Student: The target is V-type sodium ATPase subunit G from Bacillota.

Target sequence: MYRIGIIGDRESVLCFKAVGFDVSDTTEYEEARLALENFASKNYAIIYVTEQIAKMLESEIEMYKESPTPAIIVIPNNRGSDGMGMRAIIKSVERAVGADILFKDE

Starting minibinder: GEEEEEEEEEERRRQLRFLIAAFEAAIDKLQELIENAEEGSEEGEELRDLLKRVKKAHRKILEALEQ

Predicted structure:
């Protein structure tokens, strides 16, 4: 089963965990490179990266342009609230839409 | 109090809008991948299954924003 992953800073990516994306929250080059490599070695149709991660991994991302999957989608970085905790954000999204709505079979 | 509840609601809506934009990008990309997949291929079928899940989640996120 194809999945969707995302790599980026915590504020940009953590709400995606609530809806079923596989999340790697990092701002460091080596961690981001390993996350991309790890996702790409598995069944991921889409890997999102924030703009900052896309800049850091420009050459690595280029390596995937010849293959239809994984498709690398760049998204803007999300500033988020002025200090609201990540647990509260996740809980709020889960309450609104339901946890893991992408891959929770019903 | 009241100020904190308004900030939490604004943050919830901001996160939902951020998710919506990302899901719309995924829908567009998945449609493109499906269009280019070989007819009858297992890859194409798996992409269509994923697109169906993404569209369903997209609708739920849109509904949550309306609340």
């Amino acid at each position: 089963m194809y999945r969707i992953g995302i790599i980026g800073d915590r504020e940009s990516v953590l709400c995606f965990k609530a809806v079923g994306f596989d999340v790697s929250d990092t701002t460091e080059y080596e961690e981001a490179r390993l996350a991309l490599e790890n996702f790409a070695s598995k069944n991921y149709a889409i890997i999102y990266v924030t703009e900052q991660i896309a800049k850091m991994l420009e050459s690595e991302i280029e390596m995937y342009k010849e293959s239809p999957t994984p498709a690398i989608i760049v998204i803007p970085n999300n500033r988020g609230s002025d200090g609201m905790g990540m647990r509260a954000i996740i809980k709020s999204v889960e309450r609104a839409v339901g946890a893991d709505i992408l891959f929770k079979d019903e | 109090g009241e100020e904190e509840e308004e900030e939490e609601e604004e943050e919830r809506r901001r996160q939902l809008r951020f998710l919506i934009a990302a899901f719309e990008a995924a829908i567009d990309k998945l449609q493109e991948l499906i269009e280019n997949a070989e007819e009858g291929s297992e890859e194409g079928e798996e992409l269509r299954d994923l697109l169906k899940r993404v569209k369903k989640a997209h609708r739920k996120i849109l509904e949550a924003l309306e609340q």

Tutor: All the structures and binding changes here are predictions, not measurements.

Student: What happens on swapping the binder's glutamine 15 to valine and leucine 33 to glutamine? Gln15 hydrogen-bonds to target Asn78 and touches Ile89; Leu33 rests on target Pro68 and Thr69.

Tutor: Computed binding goes up, making this mutant the baseline. Val15 meets target Cys15 and Ile89, while Gln33 hydrogen-bonds to the target backbone at Ala45 and Pro68. Either the nonpolar packing or the new bonds could help.

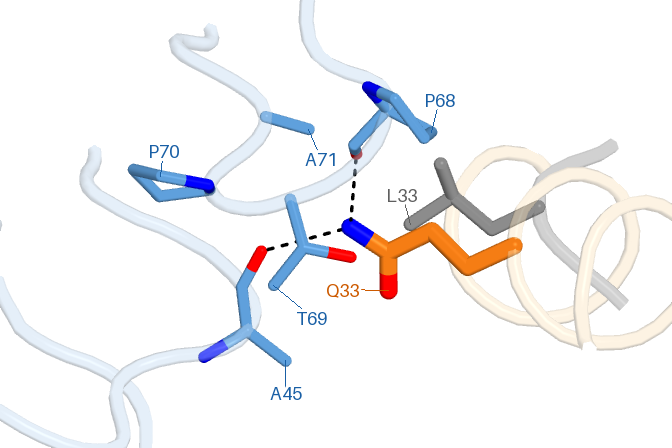
Leucine 33 to glutamine, old side chain gray and new orange, with target residues including Ala45 and Pro68 in blue. Here and below, any dashes link polar atoms that lie close in one sampled model; only those that persist from model to model count as bonds in the text.

Student: And glutamate 46 to arginine with leucine 50 to isoleucine? Both originals touch target Tyr2, and the leucine also reaches Ile4 and Phe103.

Tutor: Predicted binding is reduced. Arg46 trades target Tyr2 for Ala45 and a bond to Asn43's backbone. Ile50 loses target Ile4 and Phe103, so its earlier branching may fit poorly.

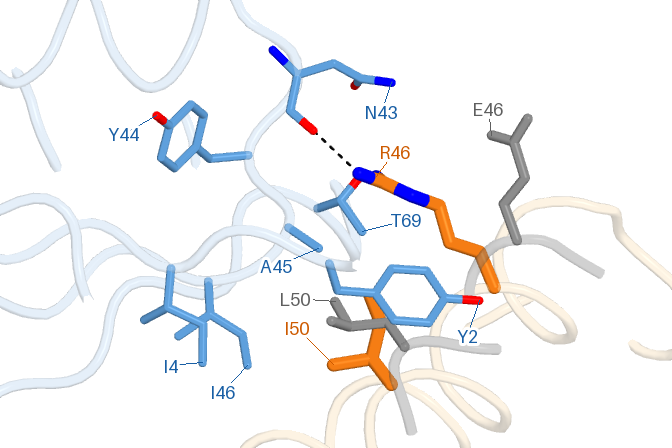
Leucine 50 to isoleucine and glutamate 46 to arginine, near target Tyr2 and Ala45.

Student: Take arginine 12 to glutamate, arginine 14 to phenylalanine, leucine 30 to serine and arginine 53 to methionine. Their target partners include Ser92, Asn78, Ile46 and Asp105, respectively.

Tutor: Computed binding goes down. The hydrogen bond to Asn78, the packing against Ile46 and the salt bridge to Asp105 all disappear, and any could matter.

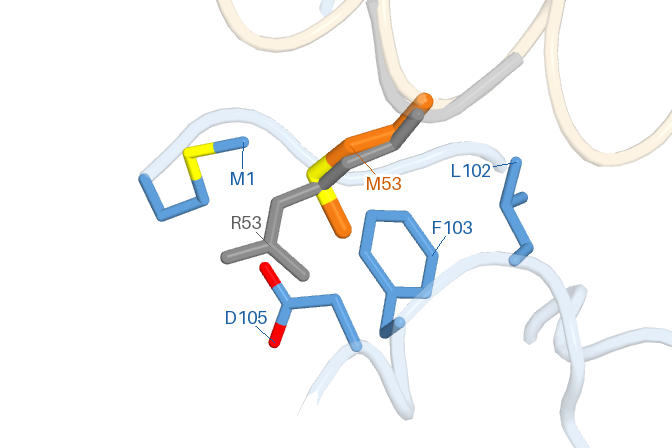
Arginine 53 to methionine, beside target Leu102, Phe103 and Asp105.

Student: What about glutamate 8 to glutamine and alanine 25 to aspartate, which touch target Ile89 and Ile73 respectively?

Tutor: Predicted binding is unchanged, so the baseline stays. Gln8 only grazes Ile89 and Asp25 still meets Ile73, suggesting tolerant edge positions.

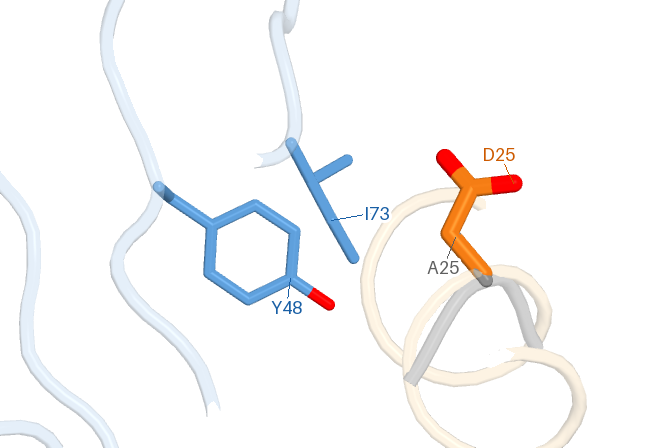
Alanine 25 to aspartate, near target Tyr48 and Ile73.

Student: Next, phenylalanine 18 to tyrosine and leucine 19 to methionine? Both lie against target Cys15 and Phe16, with the ring also on Pro76 and Asn78.

Tutor: Predicted binding is improved, and both swaps join the baseline. Tyr18 hydrogen-bonds to the backbone of target Pro76, and flexible Met19 extends to target Val93. Polar anchoring, longer reach or both may explain it.

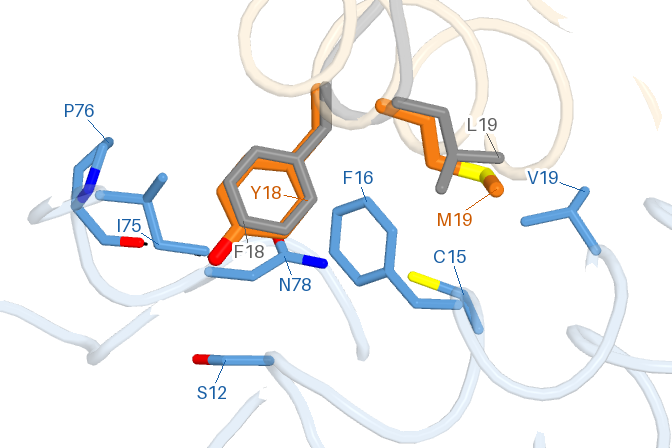
Phenylalanine 18 to tyrosine and leucine 19 to methionine, around target Phe16 and Pro76.

Student: How do phenylalanine 23 to tryptophan and glutamate 43 to aspartate fare? Phe23 contacts target Val19 and Phe21, and Glu43 target Tyr2.

Tutor: Computed binding goes down sharply. Trp23 adds target Phe16 and Leu102, while the shorter Asp43 nearly loses Tyr2. Despite its extra contacts, the larger ring may crowd the interface.

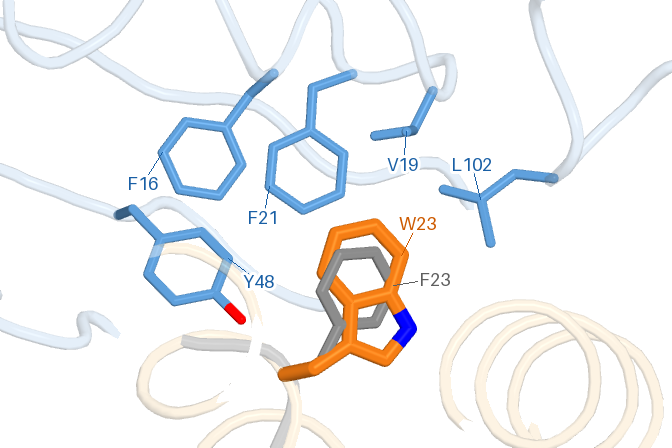
Phenylalanine 23 to tryptophan, among target Phe16, Phe21 and Leu102.

Student: Consider lysine 29 to arginine and glutamine 33 to leucine. Lys29 lies along target Ala71 and Ile73; Gln33 makes those backbone bonds.

Tutor: Computed binding holds level. Arg29 keeps the same partners, and Leu33 returns to target Pro68 and Thr69 without the bonds, which therefore look dispensable.

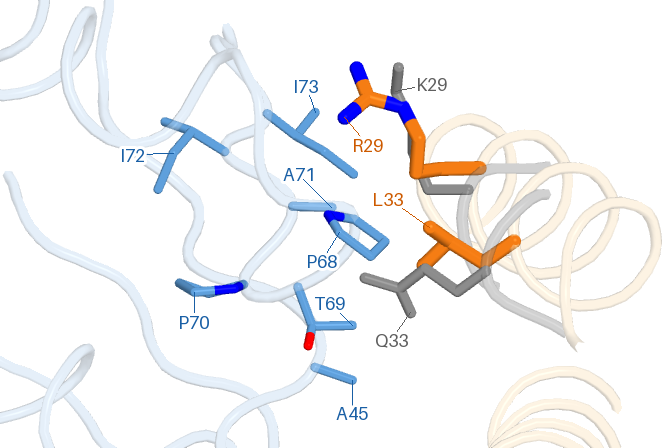
Glutamine 33 to leucine and lysine 29 to arginine, by target Pro68 and Ile73.

Student: What of alanine 22 to serine and isoleucine 61 to methionine? Ala22 sits against target Phe16 and Tyr48, Ile61 against target Val97.

Tutor: Predicted binding stays about the same. Those contacts persist, as does the bond from the binder's backbone to Tyr48. Serine is probably small enough to fit.

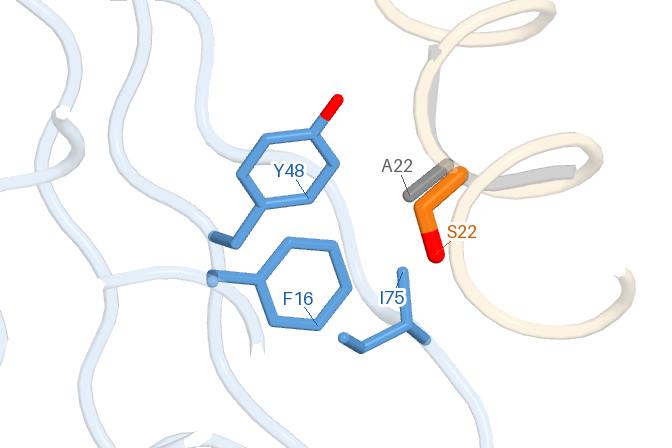
Alanine 22 to serine, beside target Phe16 and Tyr48.

Student: And methionine 19 to tyrosine with leucine 50 to valine? Met19 touches target Cys15, Phe16, Val19 and Val93; Leu50 touches target Tyr2, Ile4 and Phe103.

Tutor: Predicted binding is greatly reduced. Tyr19 keeps its neighbours and bonds to the backbone of target Cys15, but Val50 loses target Ile4. The rigid ring, the shorter valine or both may be responsible.

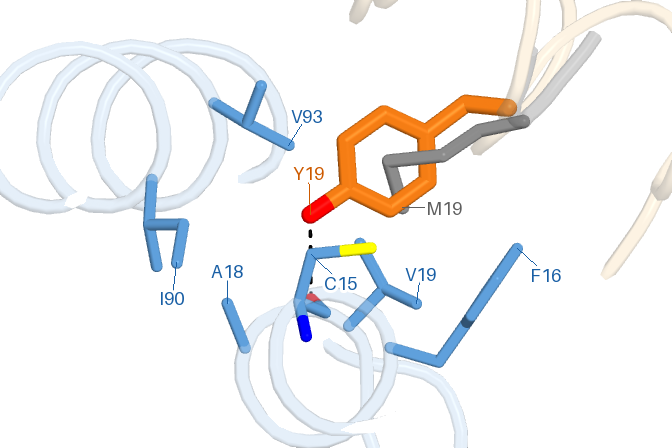
Methionine 19 to tyrosine, near target Cys15 and Val93.

Student: How about alanine 22 to tyrosine, by target Phe16 and Tyr48, plus asparagine 36 to phenylalanine, where the asparagine just brushes target Pro68?

Tutor: Computed binding goes far down. Tyr22 reaches target Ile75 and bonds to Pro76's backbone, while binder Tyr18 loses its packing on that proline, suggesting the rings compete. Phe36 finds no stable partner.

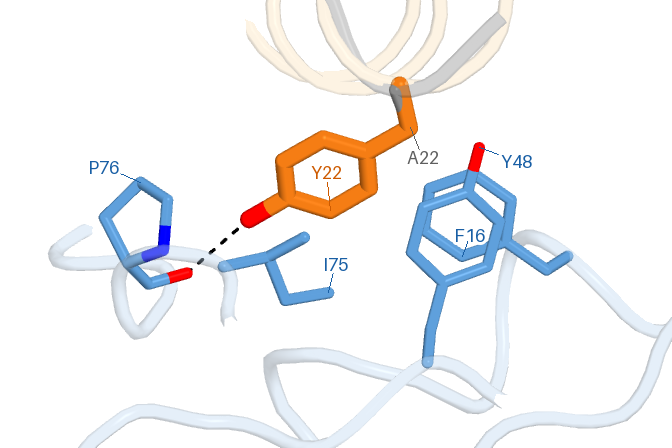
Alanine 22 to tyrosine, with target Tyr48, Ile75 and Pro76.

Student: At that same site, what does alanine 22 to valine do, alongside leucine 30 to isoleucine on target Ile46?

Tutor: It leaves predicted binding unchanged. Val22 adds target Phe21 and Ile75, and Ile30 keeps Ile46. There seems to be room for modest growth, without evident reward.

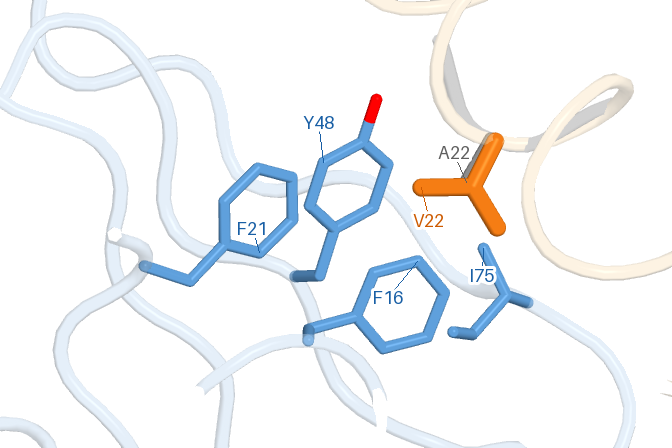
Alanine 22 to valine, among target Phe21, Tyr48 and Ile75.

Student: Then alanine 26 to leucine and lysine 56 to tyrosine? Ala26 skims target Ile46, Tyr48 and Ile73; Lys56 has no consistent contact.

Tutor: Down goes computed binding. Leu26 meets target Ile4, Phe21, Ile46 and Tyr48, and Tyr56 meets target Ile101. However, binder Ala25, Leu30 and Gln33 all lose packing, as though the leucine props their helix away.

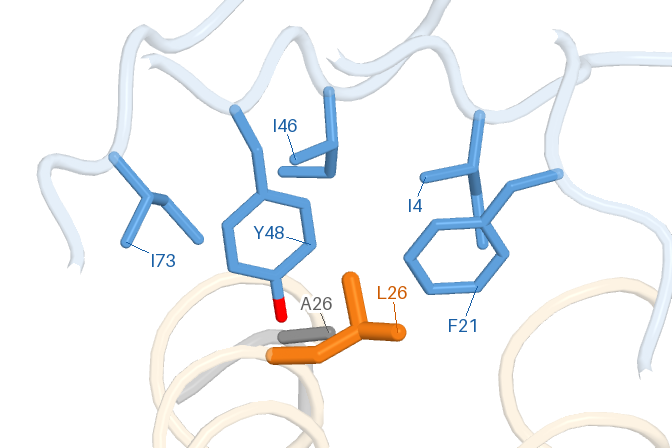
Alanine 26 to leucine, facing target Phe21, Ile46 and Tyr48.

Student: What follows from glutamine 33 to alanine and glutamate 43 to arginine? Gln33 bonds to target Ala45 and Pro68; Glu43 leans on target Tyr2.

Tutor: There is no real change in predicted binding. Ala33 gives up its bonds, while Arg43 forms others with target Tyr2 and Thr69. These may cancel, or neither may matter much.

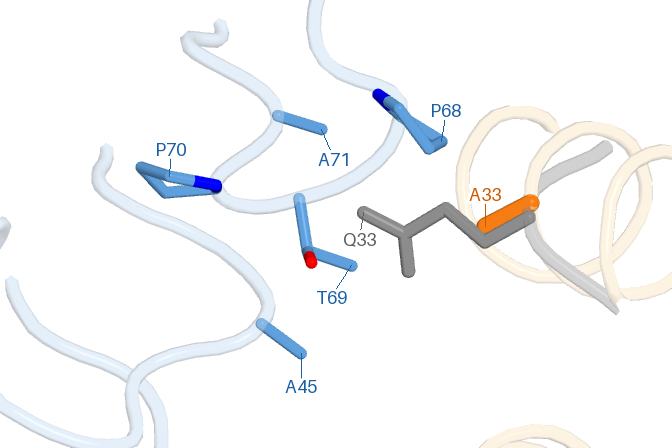
Glutamine 33 to alanine, near target Ala45 and Pro68.

Student: Now take tyrosine 18 to phenylalanine, methionine 19 to isoleucine, lysine 29 to phenylalanine and valine 54 to isoleucine. Their respective target contacts include Pro76, Val93, Ala71 and, faintly, Ile4 and Leu102.

Tutor: This mutant's computed binding goes down steeply. Ile54 packs more closely, but the Pro76 hydrogen bond vanishes, Ile19 falls short of Val93 and Phe29 leaves Ala71. Undoing the earlier gain at binder positions 18 and 19 plausibly contributes.

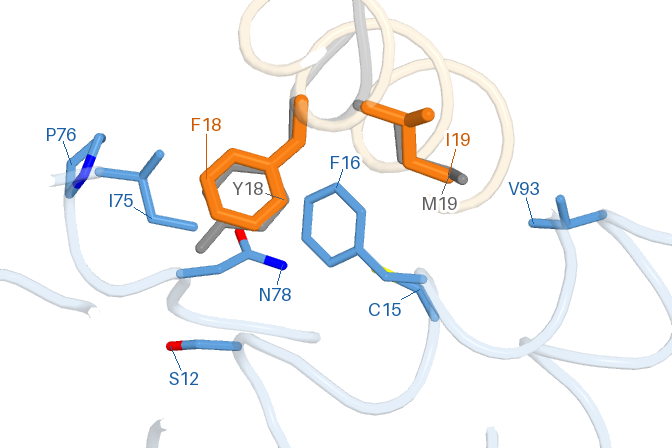
Tyrosine 18 to phenylalanine and methionine 19 to isoleucine, with target Pro76 and Val93.

Student: And lysine 56 to glutamate with alanine 57 to isoleucine? Lys56 lacks a regular partner, and Ala57 hardly reaches target Ile101 and Leu102.

Tutor: Predicted binding is much the same. Ile57 settles against both and target Val19, while Glu56 grazes Ile101. The contacts don't explain why that brings nothing.

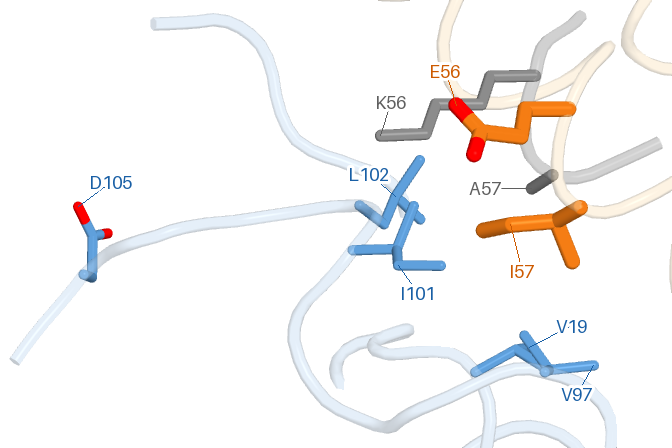
Alanine 57 to isoleucine and lysine 56 to glutamate, by target Ile101 and Leu102.

Student: What about glutamate 11 to isoleucine, valine 15 to phenylalanine, alanine 22 to tryptophan and leucine 30 to valine? On the target, the first two touch Ile89, the alanine Phe16 and Tyr48, and the leucine Ile46.

Tutor: Together they reduce predicted binding. The three new nonpolar side chains reach target Met84, Met86 and Pro76 respectively, but Val30 nearly loses Ile46. That loss, or crowding by Trp22, may outweigh the additions.

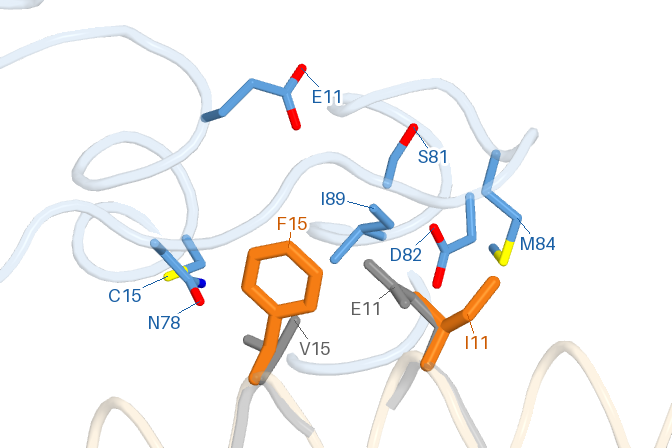
Valine 15 to phenylalanine and glutamate 11 to isoleucine, near target Met84 and Ile89.

Student: Suppose we swap alanine 25 to valine, on target Ile73, and leucine 50 to asparagine, on target Tyr2, Ile4 and Phe103?

Tutor: Predicted binding is severely reduced, and the binder cannot be placed reliably, so new contacts are unknown. A polar amide in that hydrophobic patch is the likelier cause, since position 25 tolerates aspartate.

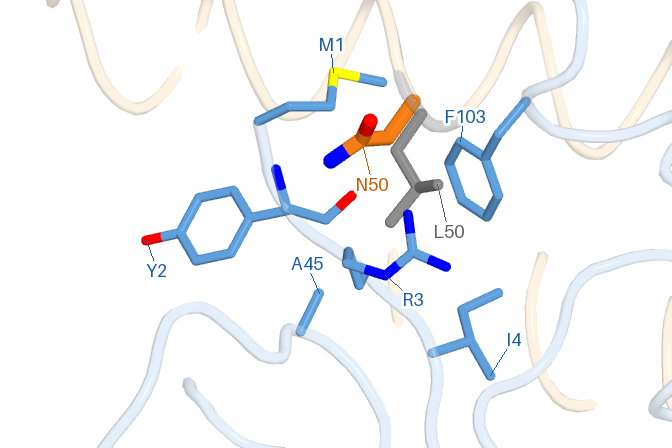
Leucine 50 to asparagine, overlaid on the baseline's pose beside target Tyr2, Ile4 and Phe103.

Student: How about glutamate 6 to serine, valine 15 to methionine, phenylalanine 23 to leucine and alanine 26 to glycine? Glu6 has no lasting contact, Val15 touches target Cys15 and Ile89, Phe23 target Val19 and Phe21, and Ala26 skims target Tyr48.

Tutor: Computed binding goes up, and this becomes the baseline. Met15 adds target Ile90, Leu23 keeps only Phe21, Gly26's backbone bonds to Tyr48, and Ser6 stays free. Smaller residues may let the helix seat closer, though no swap is isolated.

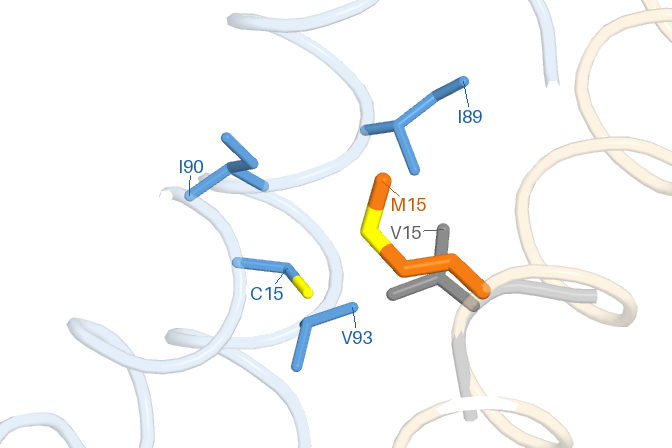
Valine 15 to methionine, among target Cys15, Ile89 and Ile90.

Student: And glutamine 33 to methionine with alanine 57 to isoleucine? Gln33 still bonds to target Ala45 and Pro68; Ala57 touches target Ile101.

Tutor: Predicted binding is unchanged. Met33 lies against target Ala45, Thr69 and Ala71, Ile57 adds target Val19, Val97 and Leu102, and binder Lys56 and Lys60 form salt bridges with target Asp100. Losses elsewhere, including binder Leu50's contact with target Tyr2, may offset these.

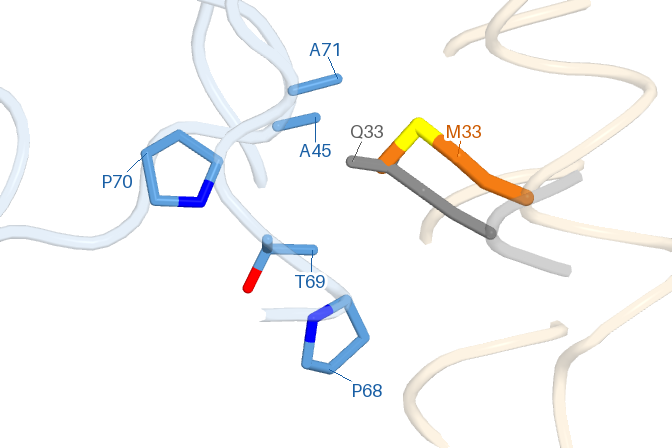
Glutamine 33 to methionine, beside target Ala45, Thr69 and Ala71.

Student: Which design comes out best?

Tutor: The current baseline, with predicted binding greatly improved over the start. It carries Ser6, Met15, Tyr18, Met19, Leu23, Gly26 and Gln33.

Final sequence: GEEEESEEEEERRRMLRYMIAALEAGIDKLQEQIENAEEGSEEGEELRDLLKRVKKAHRKILEALEQ

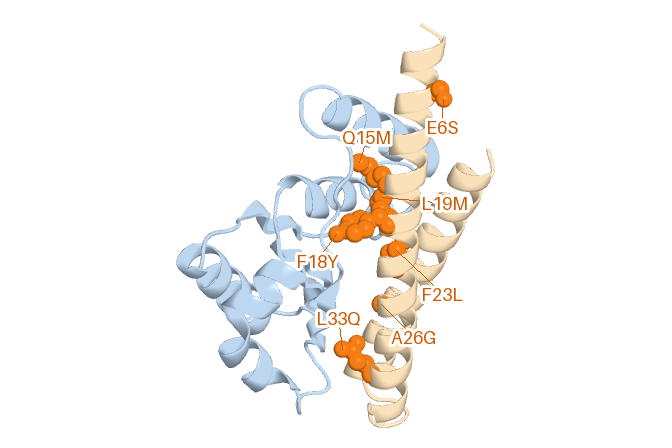
The final complex, target pale blue and binder pale orange, with changed side chains as orange spheres.

Student: So what does this target want?

Tutor: The predictions favor a closely fitted hydrophobic face. On the first helix, that means methionines at 15 and 19 against target Cys15, Ile90 and Val93, and Tyr18 lying on target Phe16 while bonding to Pro76. Small residues suit 22 and 26 beside target Tyr48, and leucine suits 23 and 30, on target Phe21 and Ile46. On the second helix, they favor Leu50 against target Tyr2, Ile4 and Phe103. Binder positions 33 and 57 are permissive.

They disfavor large rings at 22, tryptophan at 23, tyrosine or isoleucine at 19, leucine at 26, shortening Leu30 and replacing Leu50. Because every mutant combines swaps, each preference remains an inference.